# Editing a minibinder against a Rhodococcus DUF3558 protein

The surface covered by this binder was a stretch of β-sheet and its surrounding loops on a DUF3558 domain-containing protein from Rhodococcus, where aromatic side chains lay among charged ones. The binder, a 70-residue design with three helices, met it mainly through helices 1 and 2. All structures and binding effects were computed by a model, and none was measured.

Target sequence: MSRHSYRKPLIAATIALAATLTACGEPSTENGAGGTLTTPNKNEGLFDPCSIPDDALAAAGLDPATEDAGFFGVQRTGWEVCGWTGSWFFIDVLSTSHTFDDVKNNPANTDLAPVDLPGREAVSFRHVSDDDAEVCDVAFPSSSGTITVRSYKKGSEAAEESLCELALDYAHTFDEHLPR

Starting binder: QEKKEDKLDRAKRYLSIFARFAPNGDFSPEDFEEFSEKLEPYLKKNPDLSEEEKKSIIRKFIDIVESIVQ

Predicted complex (target, then binder):
């Protein structure tokens, strides 16, 4: 495994650049990154996981009042994210325009294993950055890209079951609300 | 009012989502800068997090960036 990534100068330069004031003559096109999503049309065609009905969330043991579009409330082009709080975990659903092959072939996604989700080709996986084993993803293709159901263990809580089994259980539970 | 542990866990959950958004080996200086610009105010505006907890989150962010660019 090579230890010599060429990206170190870019990170250091980025930090130094942030310290130098960008004198701005030219206006940024970034007008108001507020807490409200203001330009959702860039993701037209992606499934919006926040559309999962409150009744389905509550019946699944999630608190609909905790609904959170994730990532500091900022929409990312090519991604729609929503998440909710359970008793010892969070559940996130991620909808992306990246293909299922893109997800499977990403070297940051580890421990890929096929899982049984009827009517769908699905895999579970972890992430190279998850040293504490706090996350598991179950992903499968859809008409607009890839859907992922993710479980995340709260750091202060004891896991009551496998995180990968939990993510798969929620994928089963949400299946009728998820696109094909 | 949200518990302190939930706020810490939410920050870590956001970092894990960020790690998912940079999955294809395309982690640019703009991506690093954009996330840093969102993360710093979140930490500063959260009075329930201690300085040690904030440093832990920043350390986790740096670890994620390093894991992606390798």
């Amino acid at each position: 495994m090579s230890r010599h990534s060429y990206r170190k100068p870019l990170i250091a330069a980025t930090i130094a650049l942030a310290a130098t004031l960008t004198a701005c003559g030219e206006p940024s096109t970034e007008n108001g990154a507020g807490g409200t999503l203001t330009t959702p049309n860039k993701n037209e065609g992606l499934f919006d996981p926040c559309s999962i009905p409150d009744d389905a969330l509550a019946a699944a043991g999630l608190d609909p009042a905790t609904e959170d579009a994730g990532f500091f409330g900022v929409q990312r082009t090519g991604w729609e994210v929503c998440g909710w709080t359970g008793s010892w975990f969070f559940i996130d659903v991620l909808s992306t325009s990246h293909t299922f092959d893109d997800v499977k072939n990403n070297p940051a996604n580890t421990d890929l294993a096929p899982v049984d989700l009827p009517g769908r080709e699905a895999v579970s996986f972890r992430h190279v950055s998850d040293d504490d084993a706090e996350v598991c993803d179950v992903a499968f293709p859809s008409s607009s890209g890839t859907i992922t159901v993710r479980s995340y263990k709260k750091g202060s809580e004891a896991a009551e079951e496998s995180l990968c089994e939990l993510a798969l259980d929620y994928a089963h539970t949400f299946d009728e609300h998820l696109p094909r | 009012q949200e518990k302190k542990e939930d706020k810490l866990d939410r920050a870590k959950r956001y970092l894990s989502i960020f790690a998912r958004f940079a999955p294809n080996g395309d982690f640019s200086p703009e991506d690093f800068e954009e996330f840093s610009e969102k993360l710093e105010p979140y930490l500063k505006k959260n009075p329930d997090l201690s300085e040690e907890e904030k440093k832990s989150i920043i350390r986790k962010f740096i670890d994620i960036v390093e894991s992606i660019v390798q």

Each variant was made from, and compared with, the best design so far, called the template. Edited residues belong to the binder, and the partners they touched belong to the target.

1. R13F/A19Q changed helix 1, where R13 formed salt bridges with D68 and D92 and lay against F90 and Y152, and A19's backbone hydrogen-bonded to H127. The result was a large predicted loss, with no reliable binding pose. Phenylalanine cannot pair with aspartates, which may explain it, though A19Q could have contributed.

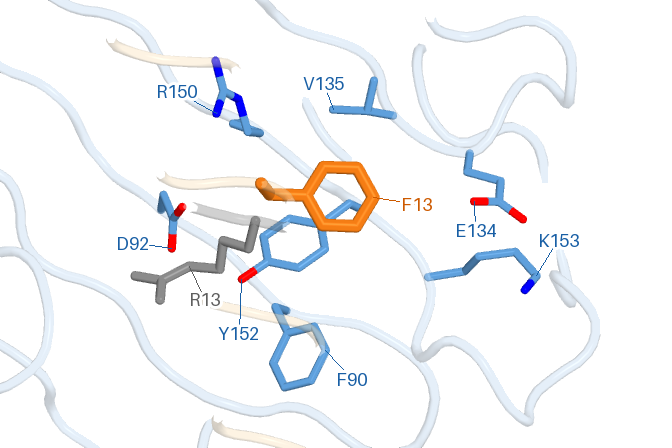
R13F near target F90, D92 and Y152, with the old side chain gray, the new one orange and target residues blue. Each close-up shows one of several predicted models, with close polar atoms joined by dashes; the text follows the consensus of the predictions, so the two can differ.

2. In R10I/S16A/Y42F, R10 had only grazed D68 and F90, S16 had hydrogen-bonded to R150, and Y42 in helix 2 had rested on F72. A predicted gain made this the template. In a shifted pose, I10 packed on F90, A16 kept the backbone bond to R150 and met Y152, and F42 stayed on F72. Nonpolar groups plausibly suited these aromatic neighbours.

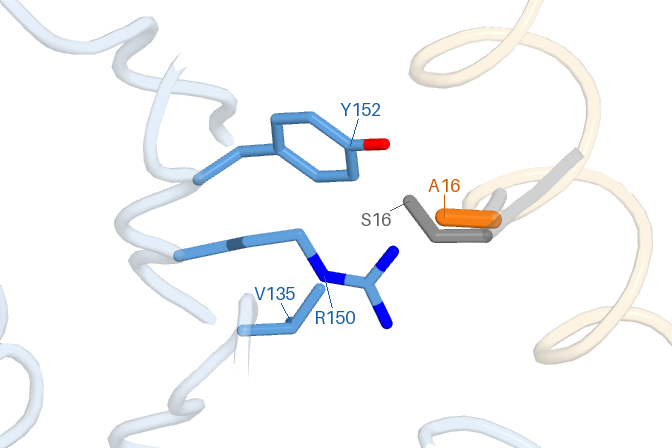
S16A with target V135, R150 and Y152.

3. G25Y/F32L/K55Q replaced a loop glycine whose backbone bonded to N106, plus two residues without lasting target contacts. It was expected to reduce affinity. Y25 reached W79 and H98 as the binder moved, but the N106 bond disappeared. That trade may have been poor, or the other edits may have unsettled the fold.

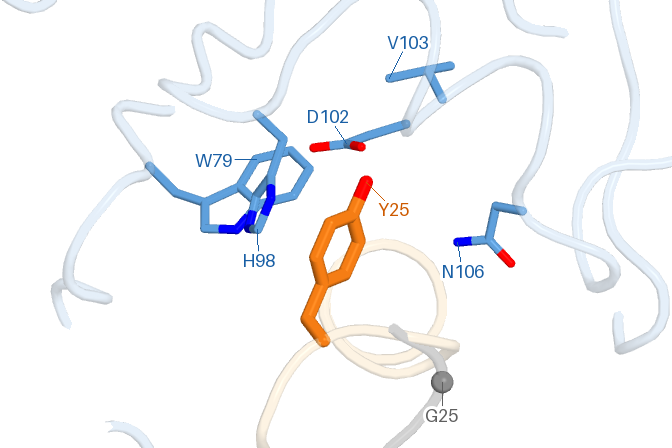
G25Y near target W79, H98 and N106, with the old binder superimposed on the new pose.

4. R20G/S67D altered an arginine that lay against W79, L94 and F125, paired with D137 and hydrogen-bonded to T148, along with a helix 3 serine touching S129. The predicted loss was large. Neither replacement held a contact. Removing so well-connected a side chain was the likeliest cause, and glycine also tends to weaken helices.

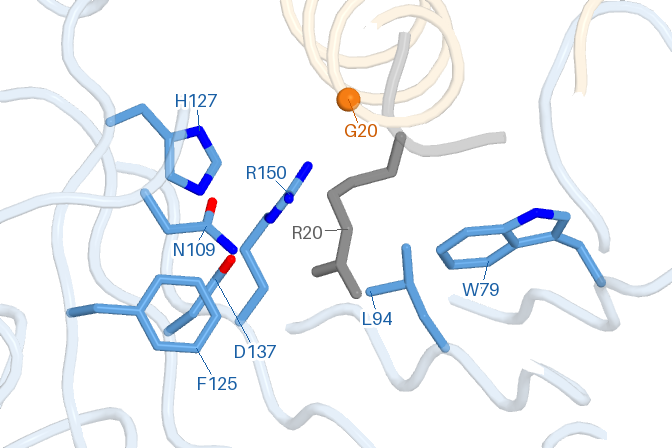
R20G with target W79, L94, F125 and D137.

5. R13K/V69L exchanged the arginine bridging D68 and D92 for lysine, and enlarged a valine with no stable partner. This gave a predicted loss. K13 kept the D92 salt bridge and F90 packing and touched Y152, but let go of D68. Charge alone may not replace arginine's broad, flat tip, although V69L was not tested separately.

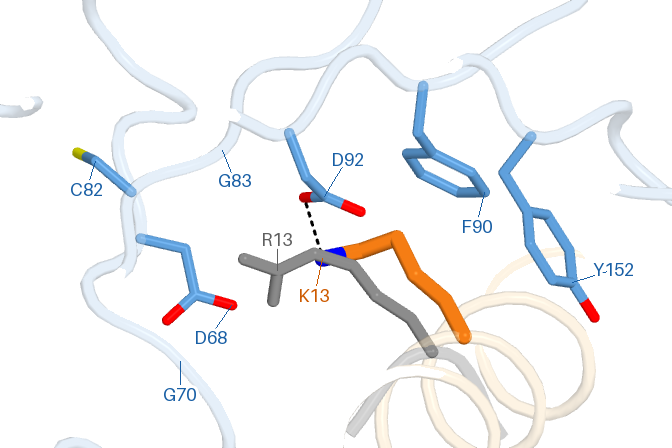
R13K among target D68, F90, D92 and Y152.

6. Y14K/F21Y edited two helix 1 aromatics: Y14 hydrogen-bonded to D68 and lay along G70, F71 and F72, while F21 sat against R76, W79 and V81. Expected to enhance affinity, the pair was carried forward. K14 formed a salt bridge with D68 and bonded to G70's backbone, and Y21 added hydrogen bonds to R76 and F71's backbone. Both seemed to gain polar partners while preserving most of their packing.

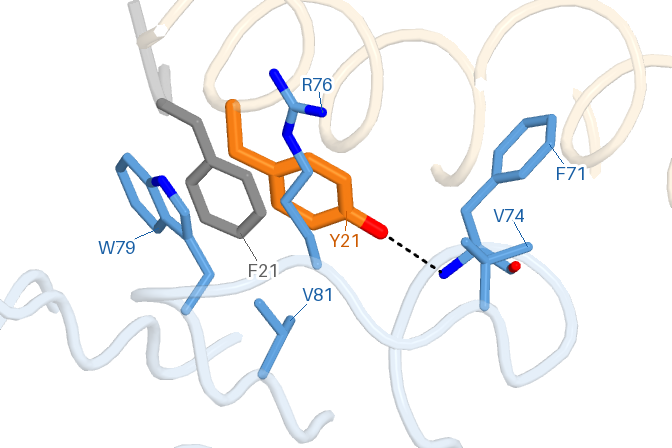
F21Y with target F71, R76, W79 and V81.

7. P29R/E66K placed positive charges in helices 2 and 3, at sites with no persistent target contact. Predicted affinity was essentially unchanged, and the template stayed. Neither new side chain found a partner, probably explaining the indifference.

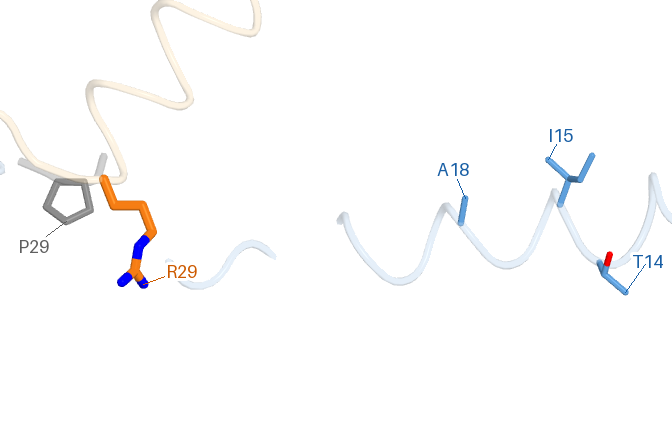
P29R with target T14, I15 and A18.

8. N24Q/E34D lengthened N24, which touched W79 and H98 and bonded to R76 through its backbone, and shortened E34, which lay on V74. A predicted loss followed. Q24 gained a hydrogen bond to H98, but binder positions 21, 22 and 24 lost their backbone bonds to R76, and D34 scarcely reached V74. The new bond apparently did not compensate.

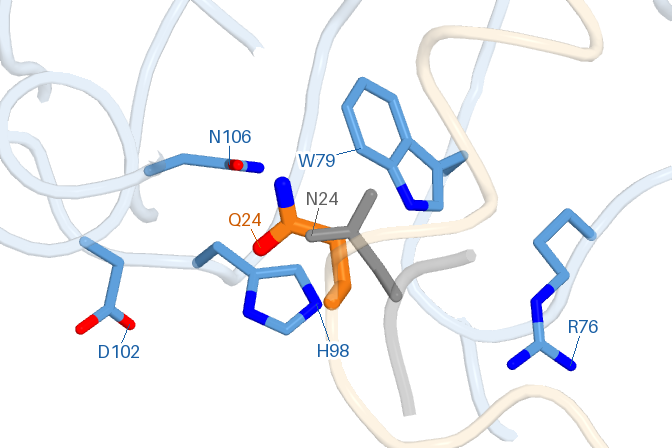
N24Q near target R76, W79 and H98.

9. R13L/F42M replaced the arginine now paired with D92 between F90 and Y152, and the ring resting on F72. Affinity was expected to fall sharply, and the model found no dependable pose. As with phenylalanine, leucine at 13 offered D92 no countercharge, though losing the ring at 42 may also have mattered.

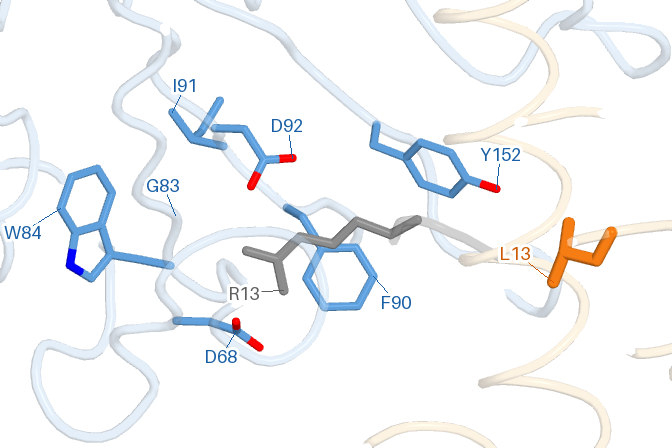
R13L near target F90, D92 and Y152, with the variant superimposed on the template's pose.

10. D31N/F42V changed two helix 2 contacts, D31's salt bridge with R76 and F42's packing on F72. Here the predicted loss was large, and the binder could not be placed with confidence. Asparagine lacks the charge and valine the reach of the originals, so either could have been responsible.

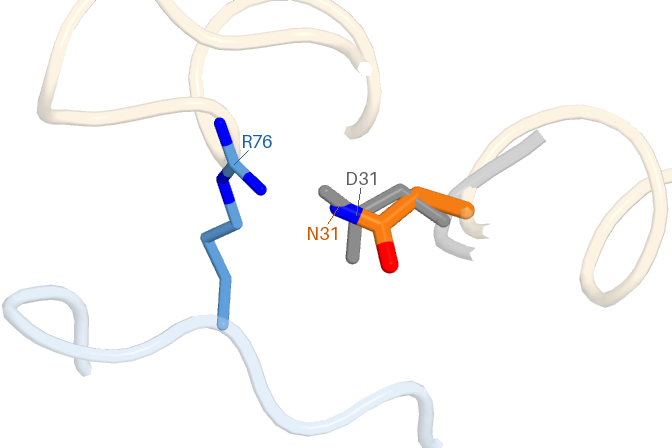
D31N beside target R76, with the variant superimposed on the template's pose.

11. D9I/Q70Y swapped an aspartate that touched F90 and K154 and hydrogen-bonded to G155's backbone, plus the unengaged final residue. The variant was expected to reduce affinity greatly and had no trustworthy pose. Isoleucine's side chain cannot accept a hydrogen bond, making D9I the more obvious suspect.

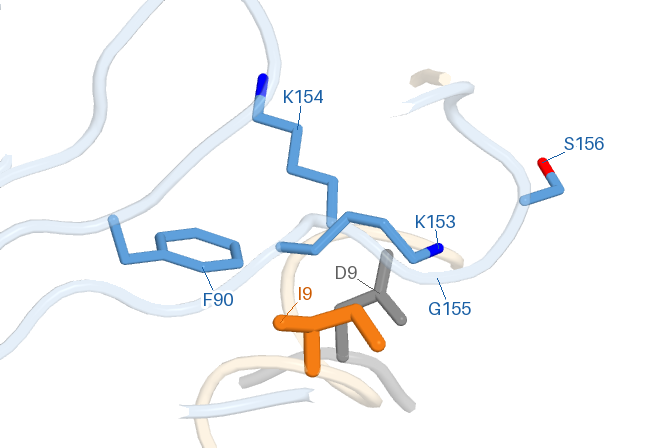
D9I with target F90, K154 and G155.

12. K14R/N24Y/E66Q edited the lysine engaging D68, G70, F71 and F72, the asparagine beside R76, W79 and H98, and a glutamate without partners. It brought a large predicted loss. Y24 made additional contacts, including D102, V103 and N106, but the pose shifted and the backbone bonds to R76 vanished. R14 kept D68 and F72 while losing G70 and F71. The bulkier residues may have pushed the binder out of register.

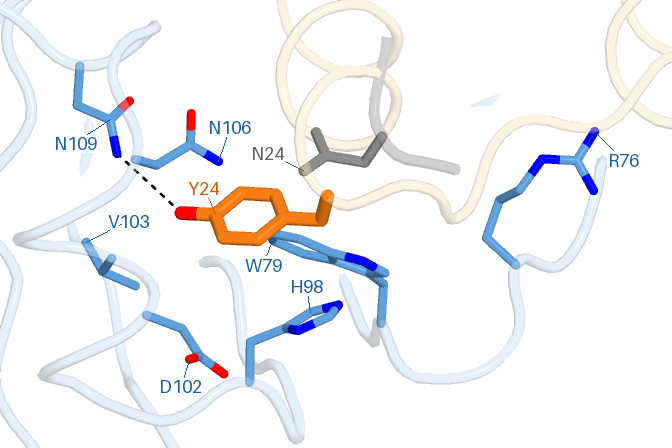
N24Y among target W79, H98, D102, V103 and N106.

13. R13I/F32Q/E66M replaced D92's arginine partner and two residues lacking steady target contacts. The model predicted a large loss and gave no credible pose. Another nonpolar residue at 13 fitted the idea that D92 needed a positive partner, although polar Q32 might also have disturbed the binder's own packing.

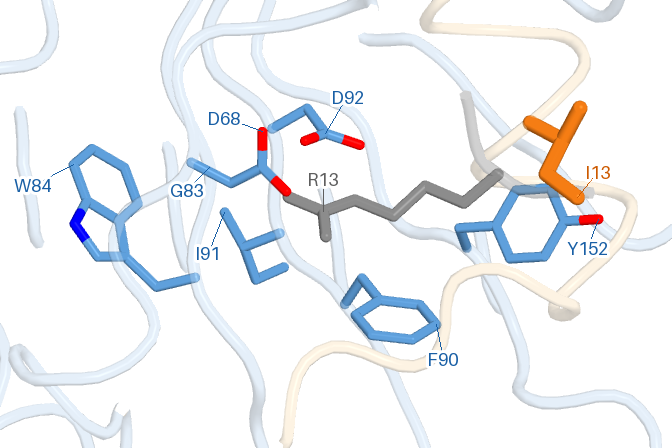
R13I near target F90, D92 and Y152, with the variant superimposed on the template's pose.

14. A19Q/P29L enlarged an alanine that by now only brushed H127 and S129, and replaced a proline without a regular partner. The pair was expected to reduce affinity. Q19 packed on H127 and bonded to S129, while L29 skimmed the target's N-terminal helix. The binder shifted, however, and its D31 lost the salt bridge to R76, perhaps outweighing those additions.

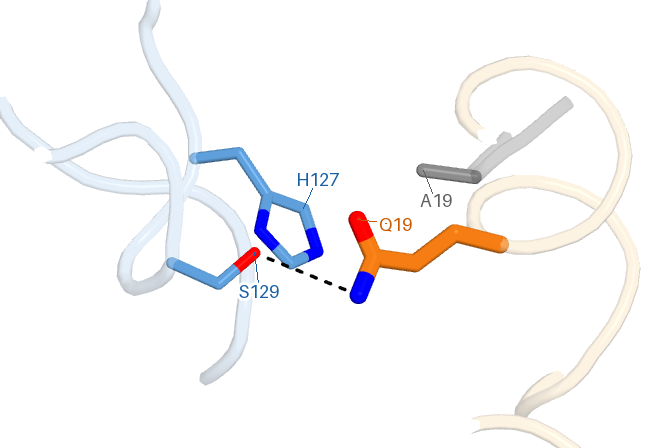
A19Q with target H127 and S129.

15. P23D/G25D put aspartates at the end of helix 1 and in the following loop, where both old residues had made only glancing contact with R76. This was a predicted gain and became the template. D23 hydrogen-bonded to H127 and, through its backbone, N106. D25 paired with R76 and bonded to W79 and H98. Small acceptors probably suited this donor-rich patch, where tyrosine at 25 had offered only packing.

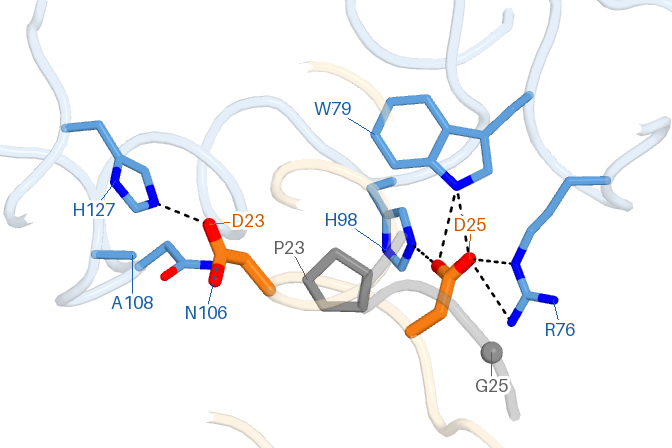
P23D/G25D with target R76, W79, H98, N106 and H127.

16. F35M/K38L changed helix 2, where F35 touched F71, V74 and R76, and K38 lay across F71, F72 and V74. The variant was expected to enhance affinity and was kept. M35 retained only F71, and L38 held F71 and V74, so these contacts did not explain the gain. Removing a charge from a greasy patch may have helped.

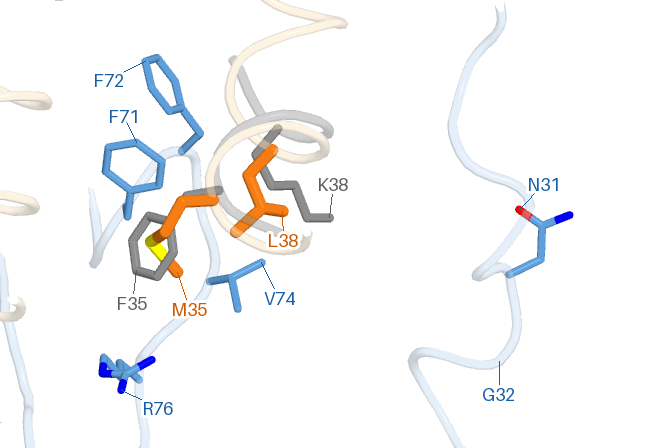
F35M/K38L with target F71, F72, V74 and R76.

That last variant was the best overall, carrying R10I/Y14K/S16A/F21Y/P23D/G25D/F35M/K38L/Y42F. It showed a large predicted gain over the start and a confidently modelled interface.

Final binder: QEKKEDKLDIAKRKLAIFARYADNDDFSPEDFEEMSELLEPFLKKNPDLSEEEKKSIIRKFIDIVESIVQ

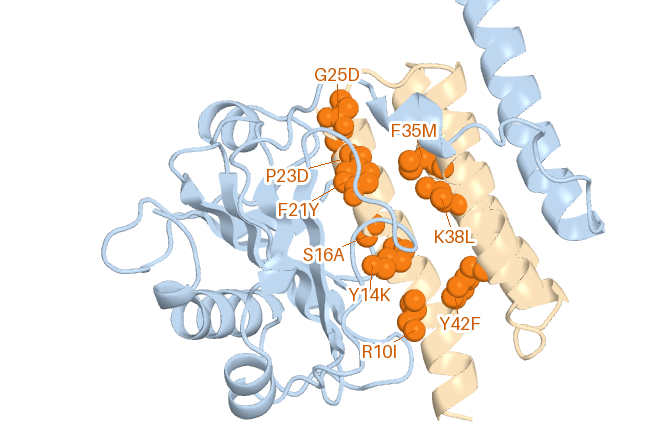
The final complex, with the target pale blue, the binder pale orange and side chains that differ from the start as orange spheres.

Because edits always came in groups, advice on single positions remains inference. Along binder helix 1, the predictions favored arginine at 13 for target D92 and at 20 for D137, aspartate at 9 near G155, and lysine at 14 for D68. Between these, they favored nonpolar residues at 10 and 16 against target F90 and Y152, and tyrosine at 21 against W79 and V81.

Around target R76, H98 and H127, they favored compact polar side chains: binder D23, N24, D25 and D31. Target F71, F72 and V74 suited hydrophobic partners, namely binder M35, L38, L39 and F42. Helices 2 and 3 also packed against the target's N-terminal helix in the final model, but the variants said little about its value.

The changes to avoid, by these predictions, were nonpolar residues at binder positions 9 and 13, glycine at 20, larger side chains at 19 and 24, and loss of the charge at 31 or the ring at 42. Extra contacts tended not to pay when established polar ones were displaced.